# Side-chain replacements in a minibinder against a putative ribosome-recycling factor

The binder covers a surface of the target, a putative ribosome-recycling factor, where a helix lies beside a strand and the neighbouring loops. Two helices of the 70-residue binder supply most of the contacts. All structures and binding effects described here are computed, and none has been measured.

Target sequence: MENNWEVIKQKKTEHLEKELTIFVGKLERIRSNQISLELLKGLIISYGKGKKPLKEIASLRISPNNELVVRSFEPGITSLISKTILDKKLGYKVERITKEEVYFTLTSIATEDKEKLIKEVKLITEGGKKEFRIIHQEMKNWLKKASGLSQDQKKNYEKQSDELVKDYQNKLLKAEEKKIKELNS

Starting binder sequence: SFTEKDLEKEAKIAVEILKMMGNKERAKEGAKELRKALYEMFEKLGLLGSESYKIMNILFDALEEAIEKQ

Predicted complex (target, then binder):
């Protein structure tokens, strides 16, 4: 039976999982050290003998203490590197600086910037909820059009679709809650 | 290569960064590290008699005094 409920449920479960991964990924990238590191590799450092991307004159890493660390290959330019990074306004402060390395941590977010980021988090979550509602309606439409199912089977399968989508909505809401808590800390 | 003006600019930037640090011991460490690196660069270029070197020392003396008051 090619229109078997289990085949459709599996396909829609896979779709729900793909959408969840996309939207949770979007949430986790907000104020991320990893995203800042990728952005900063191409940052142009200007000093008296020219301009070079940061990745050509330094290595970037994230420390076990969740610090962004820049180790300079060039002597005596850690303060210039630091200023250039701070001017990007990514929310960093200098925690430690030596002649070879600089360590950055994320500062507390100003109240108006925090409100902006929370709005972005909520918009991402609403987008995910909308996609889940579309998938849920597709499952309901399939059950409405399916032939060979009793009314008791349709009721049971509709309950399964409700529980499935509710599970995914809860996973997305937990990811939202985690990110909002991080932004408020 | 670095000029005298480049080294003076670097000294000003270093002091600016160090002033923004909240941890007294980390700021003292950074000041010593960056001041030594700048001294070596001025020395390598034969600029220890320069006005820019005098300016660097004035800036770092004031910074180090300010850090101790915290």
């Amino acid at each position: 039976m090619e229109n078997n409920w289990e085949v459709i449920k599996q396909k829609k479960t896979e779709h729900l999982e793909k959408e969840l991964t996309i939207f949770v990924g979007k949430l986790e990238r907000i104020r991320s050290n990893q995203i800042s590191l990728e952005l900063l590799k191409g940052l142009i450092i200007s000093y008296g003998k020219g301009k070079k991307p940061l990745k050509e004159i330094a290595s970037l890493r994230i420390s076990p203490n969740n610090e962004l660390v820049v180790r300079s290959f060039e002597p005596g330019i850690t303060s210039l590197i630091s200023k250039t990074i701070l001017d990007k306004k990514l929310g960093y402060k200098v925690e430690r600086i030596t002649k070879e390395e600089v360590y950055f941590t994320l500062t507390s977010i100003a109240t108006e910037d925090k409100e902006k980021l929370i709005k972005e988090v909520k918009l991402i979550t609403e987008g995910g909820k909308k996609e889940f509602r579309i998938i849920h309606q597709e499952m309901k439409n399939w059950l409405k059009k399916a032939s060979g199912l009793s009314q008791d089977q349709k009721k049971n399968y509709e309950k399964q679709s409700d529980e499935l989508v509710k599970d995914y909505q809860n996973k997305l809401l937990k990811a939202e809650e985690k990110k909002i808590k991080e932004l408020n800390s | 290569s670095f000029t005298e003006k480049d080294l003076e600019k670097e000294a000003k930037i270093a002091v600016e960064i160090l002033k923004m640090m909240g941890n007294k011991e980390r700021a003292k460490e950074g000041a010593k590290e960056l001041r030594k690196a700048l001294y070596e660069m001025f020395e390598k270029l034969g600029l220890l008699g320069s006005e820019s070197y005098k300016i660097m020392n004035i800036l770092f003396d004031a910074l180090e005094e300010a850090i101790e008051k915290q």

Each trial modifies the current lead, initially the starting binder. Replaced residues always belong to the binder.

## The target helix and adjacent strand

Trial 1 combines Glu10Leu and Met41Lys. Glu10 hydrogen-bonds to target Ser79 and the backbone of target Leu80, while Met41 grazes target Gly76. With both applied, binding is predicted to fall sharply. No reliable pose emerges. Leucine cannot make the glutamate's hydrogen bonds, which may contribute.

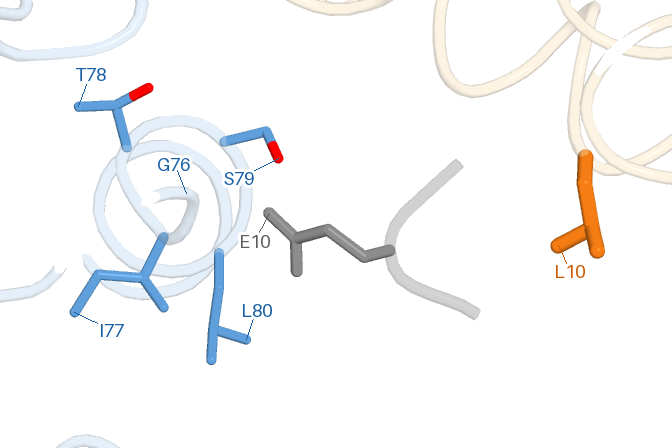
Glu10Leu overlaid on the earlier pose near target Gly76, Ser79 and Leu80, with the old side chain gray, the new one orange and target residues blue. Here and below, any dashes link polar atoms that lie close in one sampled model; only those that persist from model to model count as bonds in the text.

Trial 2 pairs Arg26Asp with Glu33Arg. Arg26 lies against target Arg96, like charge beside like, and Glu33 rests on target Thr98 while hydrogen-bonding to the backbone of target Lys99. The variant's predicted grip is far looser. Its placement is uncertain. Aspartate should suit Arg96, so the likelier liability is a positive Arg33 beside Lys99.

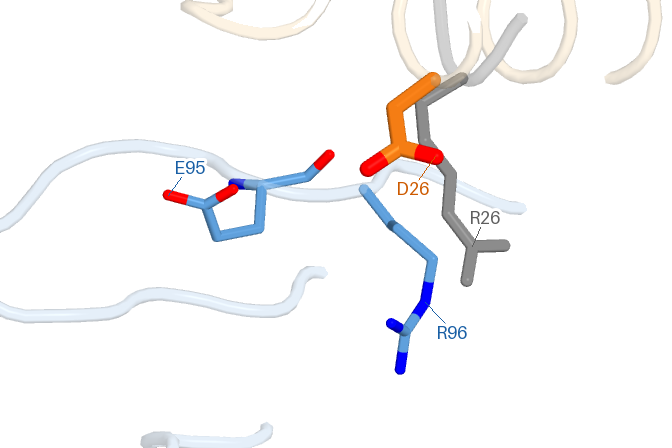
Arg26Asp, shown with target Glu95 and Arg96.

Trial 3 introduces Ser1Gly, Ile17Ala and Ala37Ser. Ile17 sits against target Ser79, Ser82, Lys83 and Val94, whereas Ser1 and Ala37 only brush target Lys49 and Lys99, respectively. This set is flagged as probably binding far more weakly than the current lead. The complex cannot be modelled with confidence. Alanine plausibly leaves a hollow where isoleucine spans the target's helix and strand.

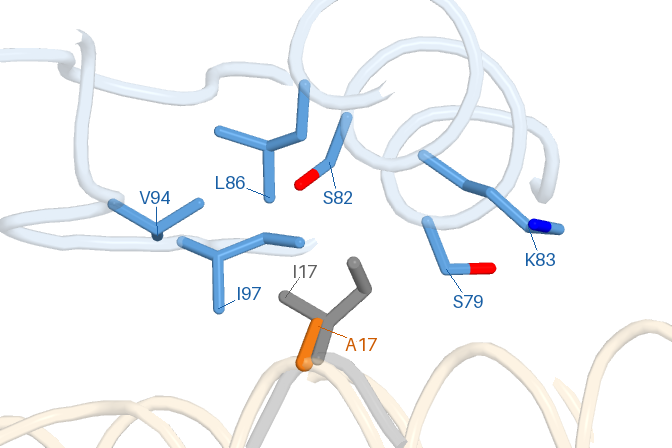
Ile17Ala, shown with target Ser79, Ser82, Lys83 and Val94.

Trial 4 makes Ile17Glu, Leu18Phe and Glu33Ser. Ile17 and Glu33 have the contacts just described, and Leu18 lightly touches target Ile97. If these are applied, binding is expected to drop steeply. Again there is no dependable pose. Burying a charge near target Val94 could be costly, as could shortening residue 33.

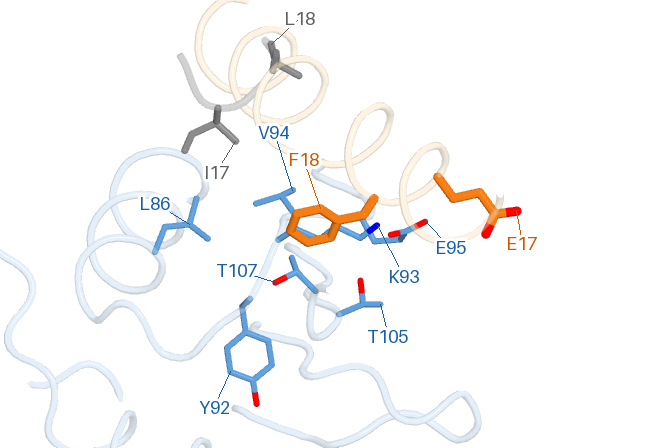
Ile17Glu and Leu18Phe overlaid on the earlier pose, with target Leu86, Lys93, Val94 and Glu95.

## The strand and flanking loops

Trial 5 brings together Arg26Asn, Met41Lys and Leu47Tyr. Arg26 abuts target Arg96, Met41 skims target Gly76, and Leu47 has no persistent target contact. The variant's modelled grip is tighter, and it becomes the current lead with all three replacements.

Asn26 still lies against target Arg96 and adds a hydrogen bond to the backbone of target Glu95. Lys41 hydrogen-bonds to the backbone of target Gly76, while binder Tyr47 makes no lasting contact. Binder Met21 gains target Ile97, and binder Phe2 leaves target Tyr47. Relieved repulsion and new backbone bonds probably help, although no replacement is isolated. Since Lys41 is tolerated here, Glu10Leu becomes the stronger suspect in trial 1.

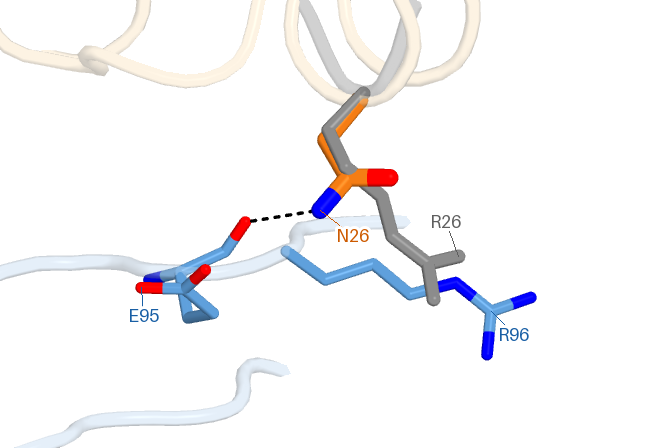
Arg26Asn, shown with target Glu95 and Arg96.

Trial 6 tests Ile13Val with Glu33Tyr. Ile13 rests on target Ser79 and Lys83, and Glu33 holds the backbone of target Lys99. The pair is flagged as probably much weaker than the current lead. Val13 keeps the same partners, and binder Lys41 settles against target Gly76. Tyr33 lies on target Thr98 and Lys99 without the hydrogen bond, suggesting that bulk cannot substitute for it, though the smaller valine may also contribute.

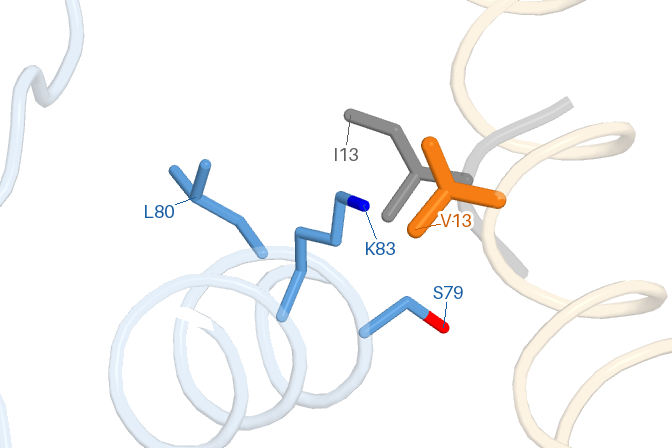
Ile13Val, shown with target Ser79, Leu80 and Lys83.

Trial 7 combines Glu16Asn and Leu34Asn. Glu16 forms a salt bridge with target Lys83, and Leu34 contacts target Ile97. With these replacements, binding is predicted to decline greatly. No trustworthy pose results. Asparagine offers neither the charge of one residue nor the nonpolar surface of the other, and either loss could matter.

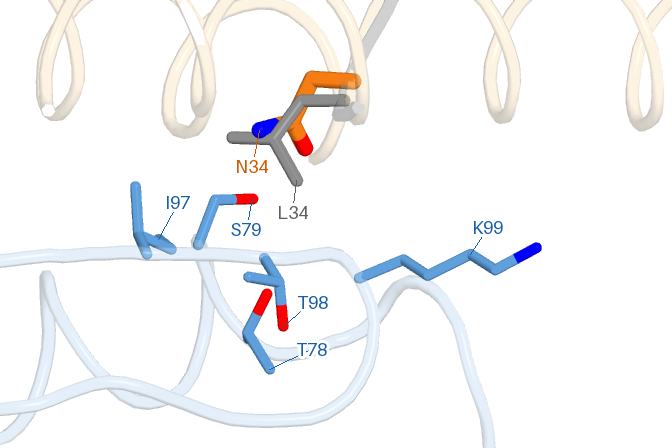
Leu34Asn overlaid on the earlier pose, with target Ile97, Thr98 and Lys99.

Trial 8 makes Leu18Phe, Met21Ile and Glu33Asp. Leu18 grazes target Ile97, Met21 lies across target Val94, Arg96 and Ile97, and Glu33 meets target Thr98 and Lys99. The variant's predicted grip is looser.

Phe18 now presses on target Ile97, but Ile21 retains only Val94. Asp33 keeps the backbone hydrogen bond and trades packing on Thr98 for Lys99. Binder Leu34 moves from Ile97 to target Lys99, which binder Ala37 also meets, and binder Lys41 exchanges its Gly76 bond for a salt bridge with target Glu74. The binder's second helix seems to shift, with the new contacts failing to repay the old.

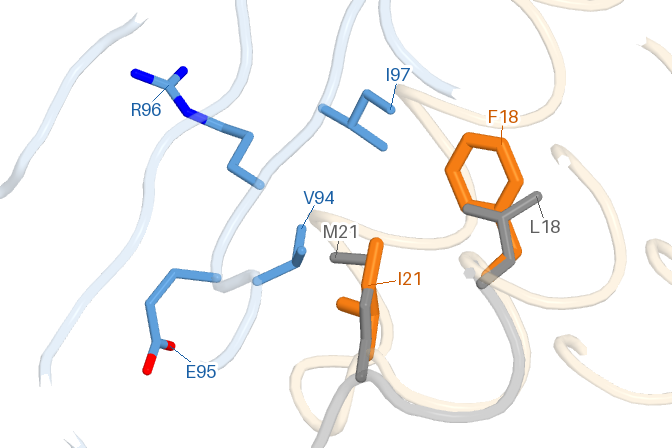
Met21Ile and Leu18Phe, shown with target Val94, Glu95, Arg96 and Ile97.

Trial 9 introduces Met21Trp, Glu33Ser and Ala37Asp. Met21 covers the target strand, Glu33 bonds to the following loop, and Ala37 just reaches target Lys99. The combination is flagged as probably far weaker than the current lead. Its binding mode is unresolved. Tryptophan may crowd the strand, and serine may be too short to reach the Lys99 backbone.

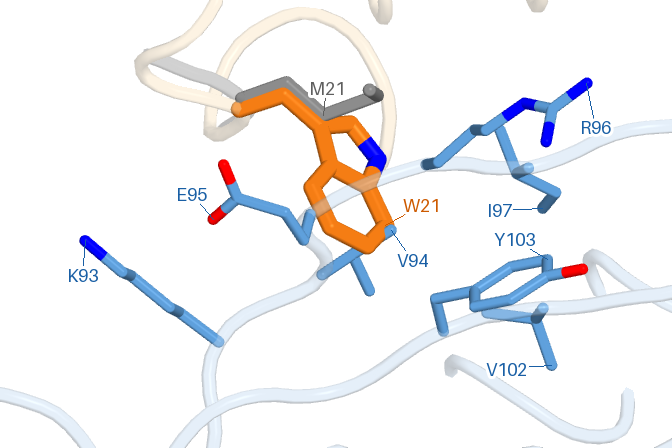
Met21Trp overlaid on the earlier pose, with target Val94, Arg96 and Ile97.

## The rim and the charged contacts

Trial 10 pairs Glu10Ser with Met20Ile. In the current lead, Glu10 only brushes target Gly76 and Ser79, and Met20 only brushes target Leu86. If both are applied, binding is expected to fall substantially. No convincing pose is found, and such light contacts do not explain the loss.

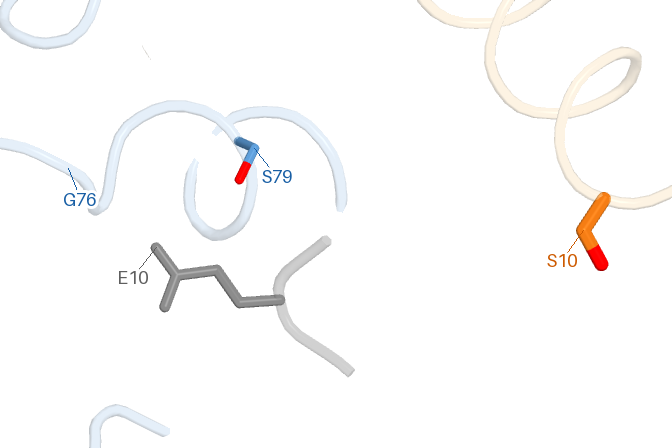
Glu10Ser overlaid on the earlier pose, with target Gly76 and Ser79.

Trial 11 makes Phe2Asn, Glu33Asn and Lys41His. Phe2 rests on target Gly48, while Glu33 and Lys41 hydrogen-bond to the backbones of target Lys99 and Gly76, respectively. The variant's computed grip is much looser. Asn2 and His41 have no stable partners, and Asn33 merely skims target Ile97 and Thr98. Binder Ala37 gains target Lys99, but binder Met21 loses target Arg96 and Ile97, and binder Asn26 stops packing on Arg96. Releasing several loop contacts together may unseat the binder from the strand.

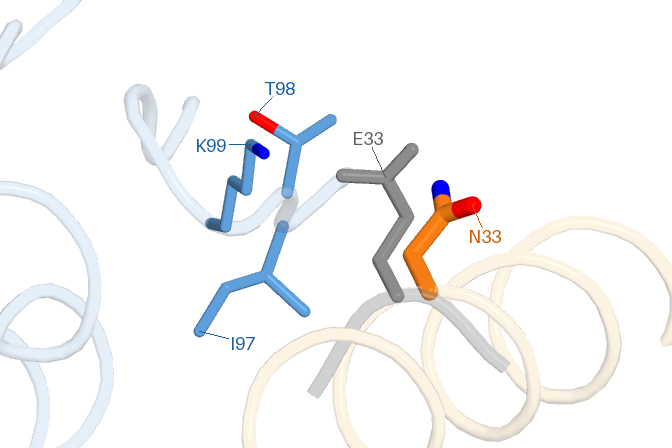
Glu33Asn, shown with target Ile97, Thr98 and Lys99.

Trial 12 combines Ile13Glu and Glu29Arg. Ile13 lies against target Ser79 and Lys83, and Glu29 forms a salt bridge with target Arg96. These are flagged as probably binding far less well than the current lead. Neither new residue holds a target contact, and binder Phe2 loses target Gly48. Glutamate appears a poor substitute for nonpolar packing despite the nearby lysine, while Arg29 probably turns attraction into repulsion.

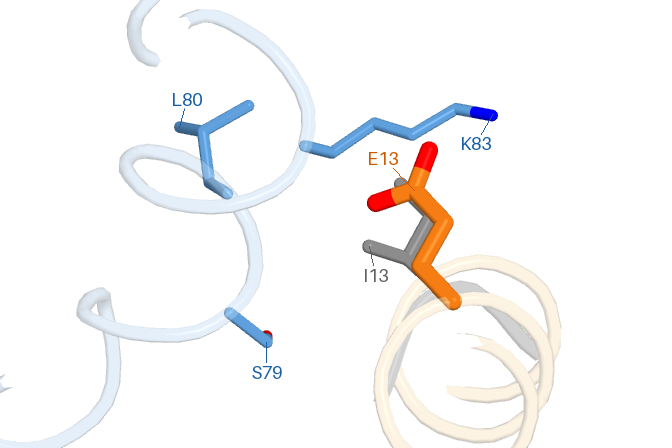
Ile13Glu, shown with target Ser79, Leu80 and Lys83.

Trial 13 introduces Glu16Trp, Gly30Phe and Glu33His. Glu16 pairs with target Lys83, Gly30 grazes target Ile97, and Glu33 bonds to target Lys99. With these applied, binding is predicted to go down markedly. The binder has no well-defined placement. Both acidic contacts are removed, and a phenyl ring may not fit where glycine approaches the strand.

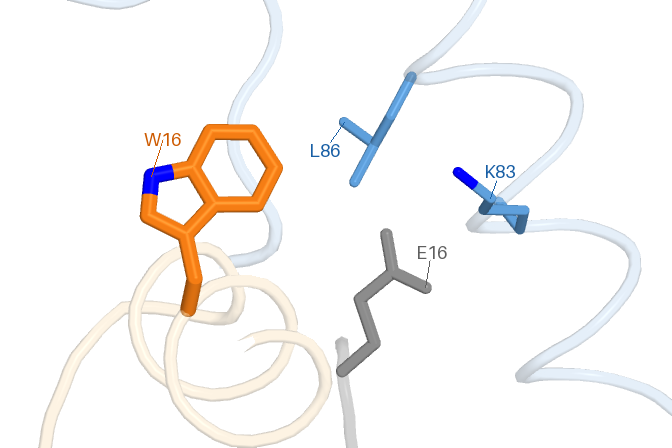
Glu16Trp overlaid on the earlier pose, with target Lys83 and Leu86.

## The binder loop facing the strand

Trial 14 pairs Met21Ile with Asn26Glu. Met21 contacts target Val94, Arg96 and Ile97, while Asn26 touches Arg96 and bonds to the backbone of target Glu95. The variant's predicted grip is about unchanged, so the current lead stays. Ile21 keeps Val94 and Arg96, Glu26 packs on Arg96 without the backbone bond, and binder Met20 gains target Leu86. Both positions appear somewhat tolerant, although gains and losses could cancel. This also suggests that the acid at position 26 was not the main problem in trial 2.

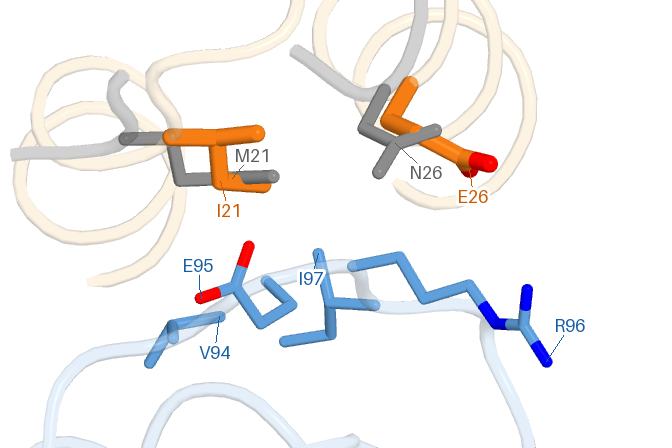
Met21Ile and Asn26Glu, shown with target Val94, Glu95, Arg96 and Ile97.

Trial 15 combines Lys12Arg and Gly22Glu, at positions with no persistent target contact. The pair is flagged as probably binding more tightly than the current lead, and both replacements are kept. Glu22 forms a salt bridge with target Lys93, Arg12 remains unengaged, and binder Ala37 settles against target Lys99. The added charge pair is the likeliest explanation, though it is not tested alone.

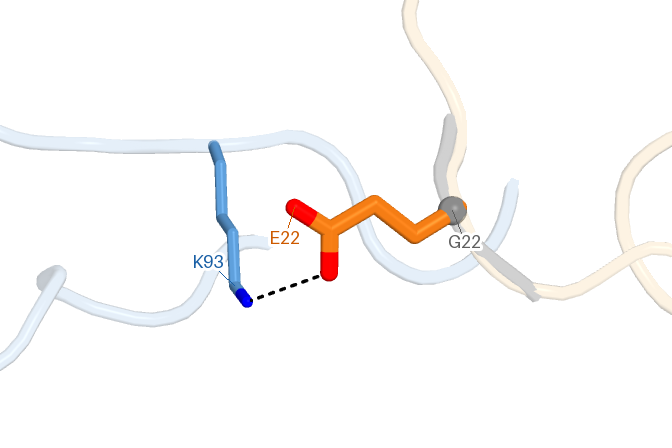
Gly22Glu, shown with target Lys93.

## What the target asks of a binder

The best design overall is that of trial 15, carrying Lys12Arg, Gly22Glu, Arg26Asn, Met41Lys and Leu47Tyr. Its interface is modelled with confidence, and its predicted binding is far stronger than that of the starting binder.

Final binder sequence: SFTEKDLEKEARIAVEILKMMENKENAKEGAKELRKALYEKFEKLGYLGSESYKIMNILFDALEEAIEKQ

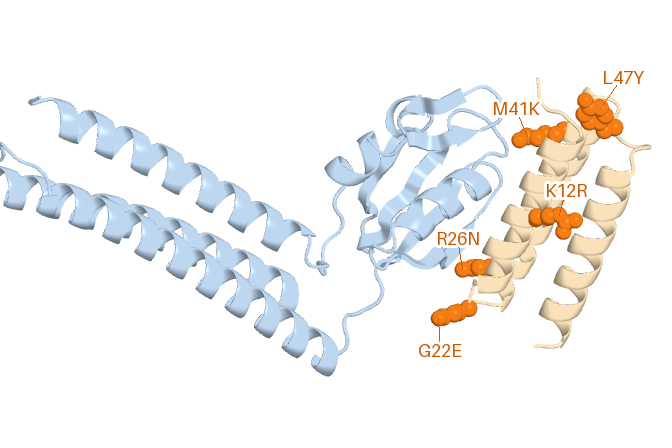
The whole final complex, with the target pale blue, the binder pale orange and side chains that differ from the start as orange spheres.

The predictions favor a nonpolar centre, with binder Ile13 and Ile17 against the target helix, Met20 on target Leu86, and Met21 and Leu34 along the strand at target Val94 to Ile97. Around it they favor acids facing the target's basic residues: binder Glu16 for Lys83, Glu22 for Lys93 and Glu29 for Arg96. Backbone hydrogen bonds complete the interface, from binder Glu33 to target Lys99 and from binder Lys41 to target Gly76. Binder position 26 accepts asparagine or, alongside Ile21, glutamate.

Every variant replacing binder Glu10 or Glu33 is predicted to bind less well, with the Asp33 variant losing least. Because replacements are always combined, these individual preferences remain inferences. The predictions argue against positive charges facing target Arg96 or Lys99, small or polar residues in the nonpolar centre, and large rings at binder positions 16, 21, 30 and 33.